# Substitutions in a nanobody against a bacterial glutaredoxin domain-containing protein

The target was a bacterial glutaredoxin domain-containing protein.

Target sequence: MVYLLFTYPNCPNCESLKDSLSSRGIEYEELDLTRKESRQRIREFLQVLKRDESGGIILPTLIIKEGEEVKAVLNSREEFEQWWPSKE

Starting nanobody, numbered sequentially along the chain: QVQLVESGGGLVQAGGSLRLSCAASGYTFGIFIIGWFRQAPGKEREGVAAMFLMIDKTLYADSVKGRFTISRDKGKNTVYLQMDSLKPEDTATYYCAAEYLGAYDDDFIQWGQGTQVTVSS

Here is the predicted structure of the unmutated complex.
């Protein structure tokens, strides 16, 4: 399983989600969207990213994938913790 | 796509001030960065100031720090560049540009038409 976490600076929800991942010993790649490379990387997932009512991408975004298969797209600690028991 | 319309350019004496506006209209959701570039005749286009719209973060070129301030209207996709203590070397065409985080195609950067700023000595 590969965990990709797209974040931005001064984001309490990002820090909360990072805390949940770290407390479970999960290795994840943090992709700070102020970096051009991170913005290029998130665009690989355009077809699966969740959007708000205005059409904007919801952040933070945690992509959980196995190989090329996206297993989950999660936007909060609460969503991740609800998903975690069923990660099969 | 988005339309970016710059305004507020003009002729001003050195030491003076101008305020540029960039109004984004059309397909504006997903704009992540909006900012200002400038190009003087015979020179390459250079970044001046940028704002990350979804976060409270701004960037400035060293040549304008302390003199220029980027800001926005909350609830609108309109960005301003307050230019104070203007110098003749600030003379250029100023362009607004927007970078989308996600779009429906691969065209993630849009440019305005530009507005002329001329600073006389």
């Amino acid at each position: 399983m590969v965990y990709l976490l797209f974040t931005y600076p001064n984001c309490p929800n990002c820090e909360s989600l990072k805390d949940s991942l770290s407390s479970r010993g999960i290795e994840y790649e943090e992709l700070d969207l102020t970096r051009k490379e991170s913005r290029q990387r998130i665009r690989e997932f355009l077809q699966v990213l969740k959007r708000d009512e205005s059409g904007g991408i919801i952040l933070p975004t945690l992509i959980i994938k196995e190989g090329e298969e996206v297993k989950a797209v999660l936007n909060s600690r609460e969503e991740f913790e609800q998903w975690w028991p069923s990660k099969e | 796509q988005v339309q970016l319309v710059e305004s507020g350019g003009g002729l001003v004496q050195a030491g003076g001030s101008l305020r540029l506006s960039c109004a984004a209209s059309g397909y504006t959701f997903g704009i992540f960065i909006i900012g200002w570039f400038r190009q003087a005749p015979g020179k390459e286009r250079e970044g001046v100031a940028a704002m990350f719209l979804m976060i409270d973060k701004t960037l400035y070129a060293d040549s304008v720090k302390g003199r220029f301030t980027i800001s926005r209207d909350k609830g609108k996709n309109t960005v301003y560049l307050q230019m104070d203590s203007l110098k003749p070397e600030d003379t250029a065409t100023y362009y607004c540009a927007a970078e989308y985080l996600g779009a429906y195609d691969d065209d993630f950067i849009q440019w305005g038409q530009g507005t002329q700023v001329t600073v006389s000595s």

All structures and effects on binding were computed rather than measured.

1. The first variant carried F108Q in CDR3, where the phenylalanine had rested against target R43 and L46. The result was a predicted loss, and the starting nanobody remained the working design. The variant could not be placed reliably on the target, so its contacts were unknown. Glutamine may have been a poor substitute for the ring's packing surface.

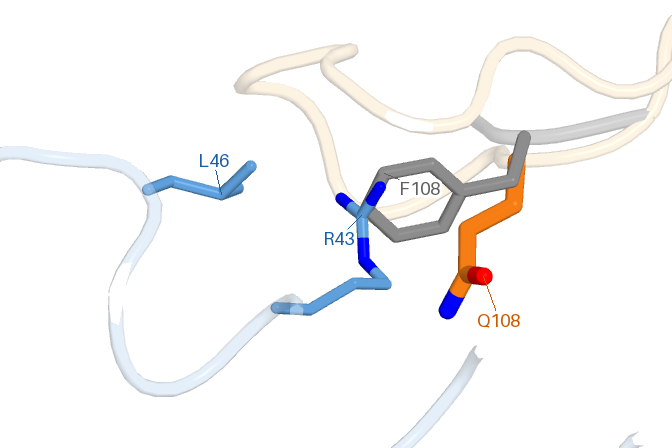
Close-up of F108Q, with the old side chain in gray, the new one in orange and target R43 and L46 in blue. In every panel, a dashed line is a polar contact in that particular model; the text goes by what most predictions agree on, which may be fewer bonds.

2. K57Y replaced a CDR2 lysine that lay against target T34. Computed binding went up, and the substitution was kept. The tyrosine touched both target P9 and T34, while binder M54 shifted from target L59 to G56, and binder I55 and Y100 lost contacts. Removing a flexible, charged side chain from this spot may have mattered more than adding the ring.

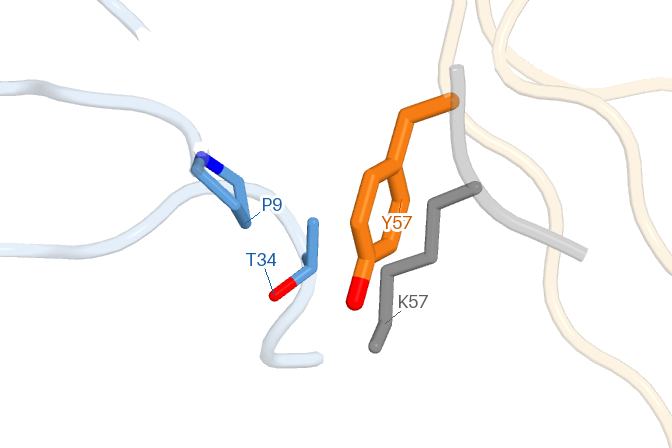
Close-up of K57Y with target P9 and T34.

3. Y57T exchanged that tyrosine, which covered target P9 and T34, for a small polar residue. Predicted binding was essentially unchanged, and the tyrosine stayed. Threonine only grazed those residues, but the backbones of binder Y100 and L101 gained hydrogen bonds to target R43. These may have offset the lost packing, and the ring appeared dispensable.

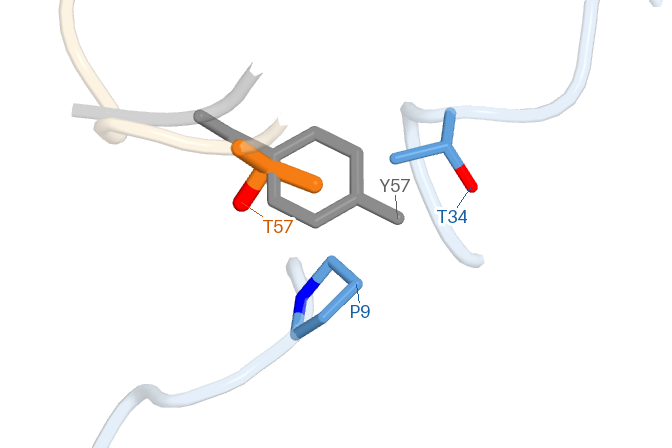
Y57T beside target P9 and T34.

4. L101N altered a CDR3 leucine nestled against target R39, I42 and I57. The modelled interaction got much weaker, and the leucine was retained. No dependable bound structure emerged. Asparagine is close to leucine in size but polar, so it probably suited neither the target isoleucines nor the hydrocarbon part of the arginine.

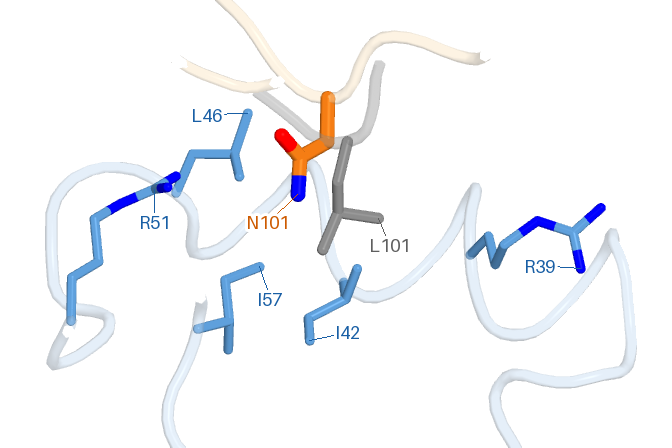
L101N among target R39, I42, L46, R51 and I57.

5. E99D shortened the CDR3 glutamate that formed salt bridges with R39 and R43 on a target helix. This variant was predicted to bind more weakly and was dropped. Aspartate kept only the bridge to target R43, and binder L101 also lost its packing against target R39. With the charge preserved, shorter reach was the likely cause.

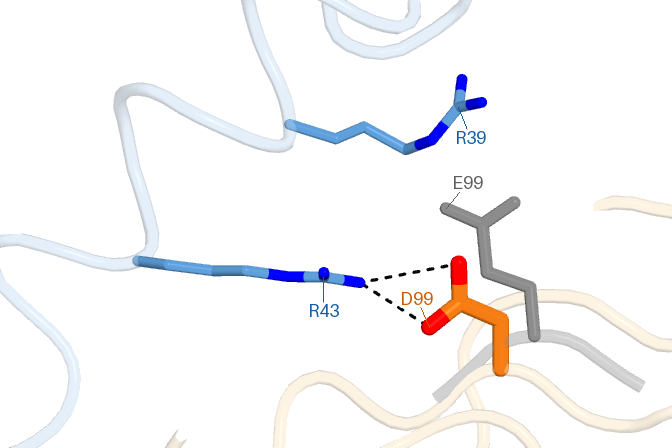
E99D with target R39 and R43.

6. F29G in CDR1 was combined with M54R in CDR2. The phenylalanine had touched target S54 and G55, and the methionine target G56. Together they gave a predicted gain, and both entered the working design. Binder G29 made a backbone-to-backbone hydrogen bond with target G56, while binder R54 lay against that glycine and formed a salt bridge with target D52. Binder F32 gained target I57 and L59, although binder L101 lost target R39 and I57. A better fit to this target loop was plausible, but neither substitution could be credited alone.

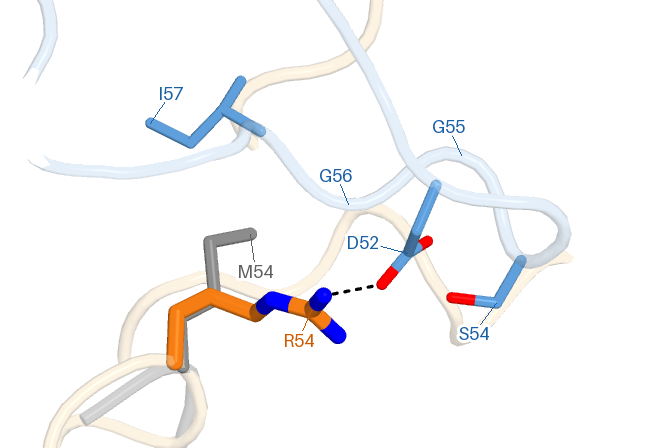
M54R with target D52, S54, G55, G56 and I57.

7. R54T removed the new arginine, which paired with target D52 and touched target G56. Computed binding held about level, and the arginine was kept. Threonine made no consistent contact and binder G29 lost its hydrogen bond, but binder L101 regained target R39 and I57. The salt bridge therefore seemed nonessential, perhaps because packing elsewhere compensated.

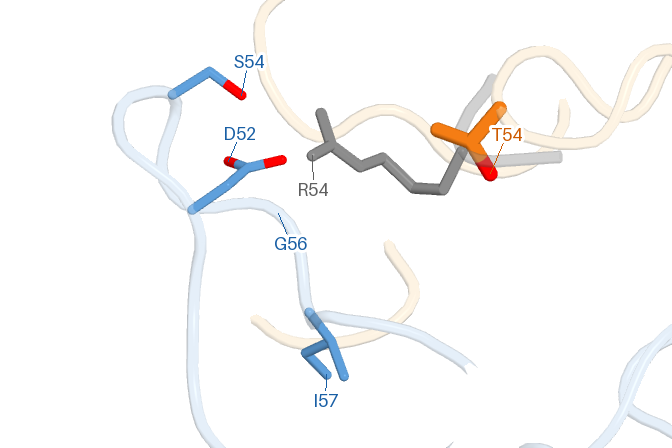
R54T near target D52, S54, G56 and I57.

8. I33V trimmed a CDR1 isoleucine that leaned on target R39. The modelled interaction got stronger, and the valine was carried forward. It only brushed target R39, and the hydrogen bond between binder G29 and target G56 disappeared. The contacts did not explain the gain.

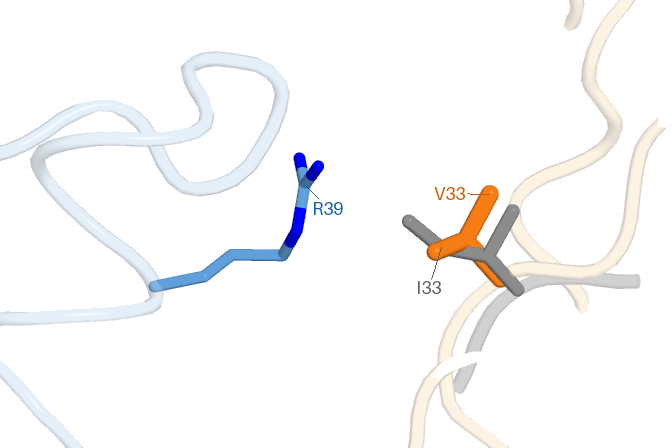
Close-up of I33V with target R39.

9. L101Q and F108Q placed two glutamines in CDR3. The leucine had contacted target I42, R43 and L46, with its backbone hydrogen-bonded to target R51, and the phenylalanine had rested on target R43. Computed binding went down sharply, and the pair was discarded. The predicted complex was too uncertain to assign contacts. The loss could not be apportioned, but it agreed with the earlier results for L101N and F108Q and again suggested a need for hydrophobic packing at binder position 101.

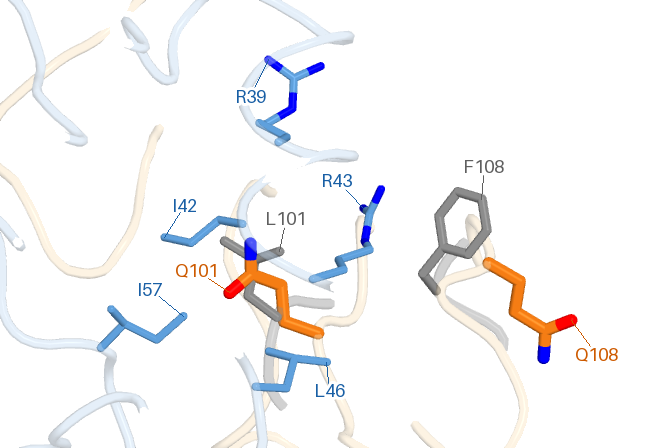
L101Q and F108Q with target R39, I42, R43, L46 and I57.

10. I55P replaced the CDR2 isoleucine that sat against target Y8. A predicted loss followed, so the isoleucine stayed. Proline still touched target Y8, leaving no obvious cause among the contacts. Its restricted backbone and lack of an amide hydrogen may have suited the CDR2 loop poorly.

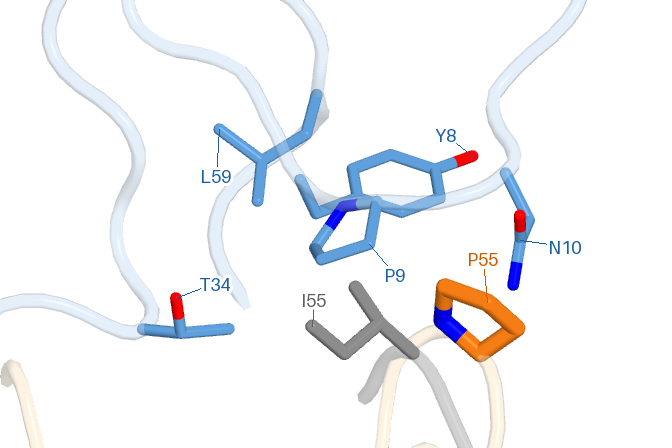
I55P with target Y8, P9, N10, T34 and L59.

11. G102S and A103P changed adjacent CDR3 residues. The glycine had skimmed target L46 and R51, and the alanine backbone had hydrogen-bonded to target Q47. The modelled interaction was about as strong as before, and neither was adopted. Serine remained peripheral, whereas proline lost the hydrogen bond and packed against target L46, Q47 and R51, possibly an even trade.

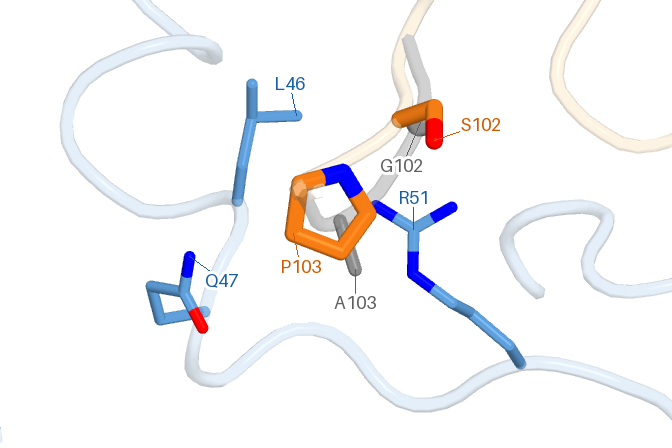
G102S and A103P beside target L46, Q47 and R51.

12. Y104H and F108K replaced CDR3 aromatics that touched target Q47 and R43, respectively. There was no clear predicted gain or loss, and the working design stood. Histidine had no lasting contact, while lysine still lay against target R43 despite their like charges. Its hydrocarbon stem may have stood in for the ring, although the paired change left this uncertain.

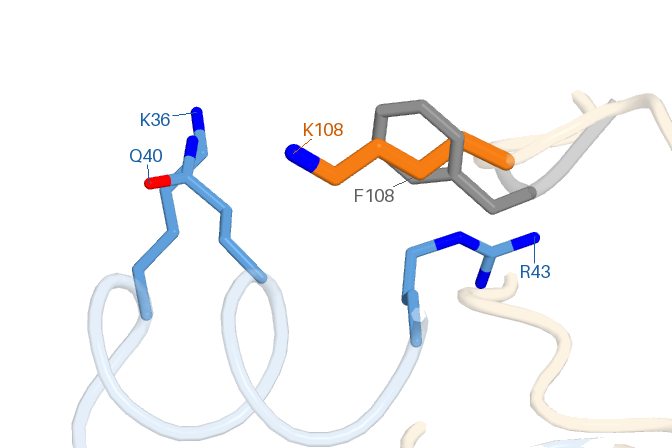
F108K with target K36, Q40 and R43.

13. Y100L and F108H altered two CDR3 residues that met target R43, the tyrosine through a backbone hydrogen bond and the phenylalanine through packing. The variant was predicted to bind more tightly and became the working design. The new leucine scarcely reached target R43, but histidine stayed against it, and the backbones of binder L101 and A103 gained hydrogen bonds to it. Binder L101 also regained target R39 while losing its bond to target R51, and binder R54 lost its salt bridge. CDR3 may have settled better around the target helix, though neither substitution was tested alone.

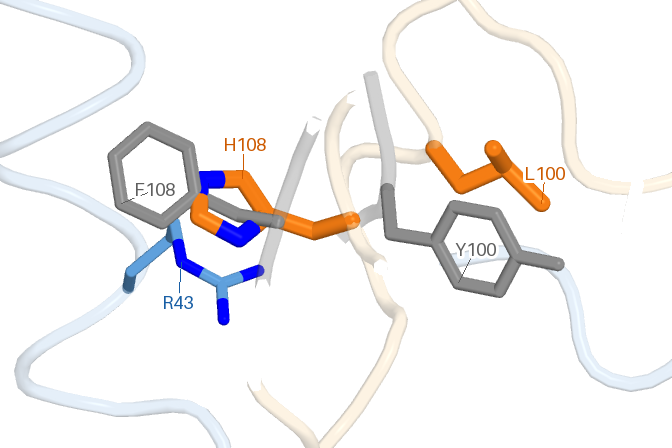
Y100L and F108H with target R43.

14. F32V shrank a CDR1 residue whose ring spanned target L33, R39 and L59. The predicted loss was large, and the phenylalanine was retained. Valine held no stable contact, and a restored salt bridge between binder R54 and target D52 did not make up the difference. Since valine is also hydrophobic, the position probably depended on size and reach.

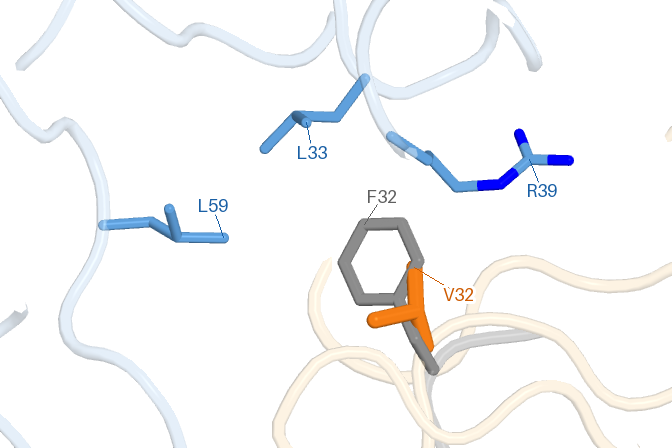
F32V among target L33, R39 and L59.

15. Y57L in CDR2 was paired with G102R in CDR3. The tyrosine had covered target P9 and T34, and the glycine backbone had hydrogen-bonded to target R51. Computed binding went down, and neither was kept. Leucine touched only target T34, arginine merely grazed target L46 and R51, and binder L101 and A103 lost their hydrogen bonds to target R43. Because threonine had been tolerated at binder position 57, a positive charge unsettling CDR3 near target R51 was a plausible but unisolated cause.

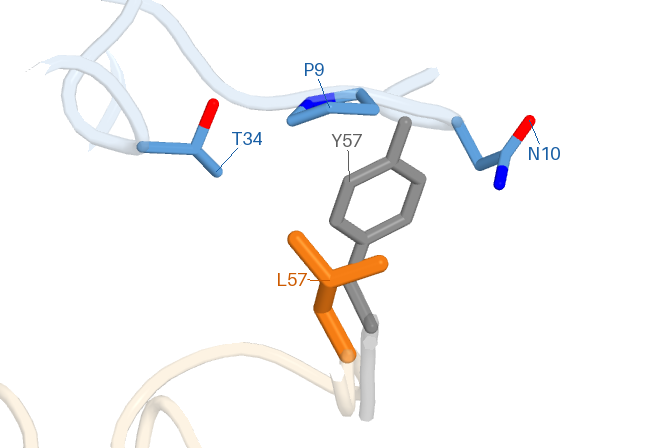
Y57L with target P9, N10 and T34.

16. G102M added a long, uncharged side chain to the same glycine, whose backbone bonded to target R51. Predicted binding stayed much the same, and the glycine remained. Methionine preserved the hydrogen bond and lay against target L49, R51, G56 and I57. The cost of ordering a flexible side chain may have cancelled the extra packing.

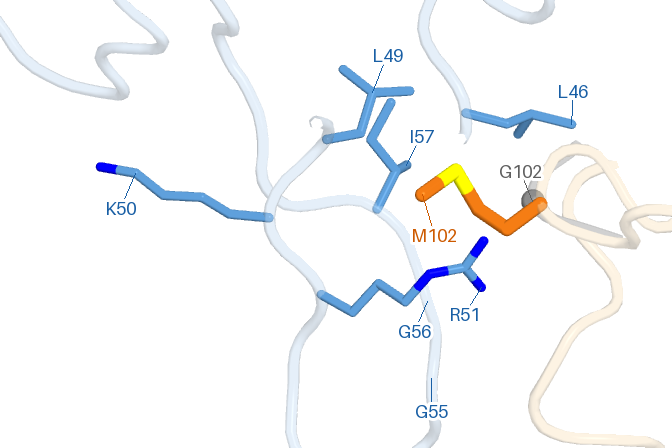
G102M with target residues including L49, R51, G56 and I57.

Variant 13 was the best overall and was predicted to bind far more tightly than the starting nanobody, with a confidently modelled interface. It carried F29G, I33V, M54R, K57Y, Y100L and F108H.

Final sequence: QVQLVESGGGLVQAGGSLRLSCAASGYTGGIFVIGWFRQAPGKEREGVAAMFLRIDYTLYADSVKGRFTISRDKGKNTVYLQMDSLKPEDTATYYCAAELLGAYDDDHIQWGQGTQVTVSS

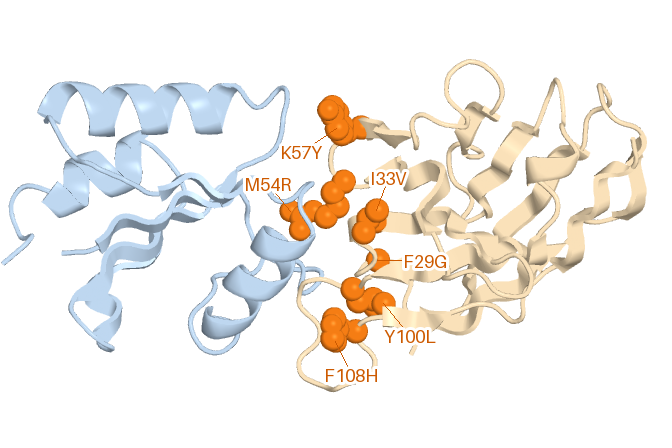
The final complex, with the target in pale blue, the binder in pale orange and side chains that differ from the start as orange spheres.

The predictions favored a binder built around the target helix bearing R39, I42 and R43, with binder positions 32, 99 and 101 carrying the interface. Position 32 called for a large hydrophobic side chain such as phenylalanine to span target L33, R39 and L59. Position 99 favored glutamate, long enough to pair with target R39, and position 101 favored leucine against target R39 and I42. The CDR3 backbone supported these with hydrogen bonds to target R43 and R51.

Around this core, binder position 108 suited a side chain that stayed against target R43, as phenylalanine did and as histidine and lysine did in paired variants. In CDR2, the predictions preferred isoleucine at 55 beside target Y8, and tyrosine or threonine over lysine at 57. Binder position 33 favored valine over isoleucine, while 54 accepted arginine or threonine.

The predictions argued against polar amides at binder positions 101 and 108, shorter side chains at 32 and 99, proline at 55 and, less certainly, arginine at 102. Extra packing from binder positions 102 and 103 was tolerated but brought no predicted gain.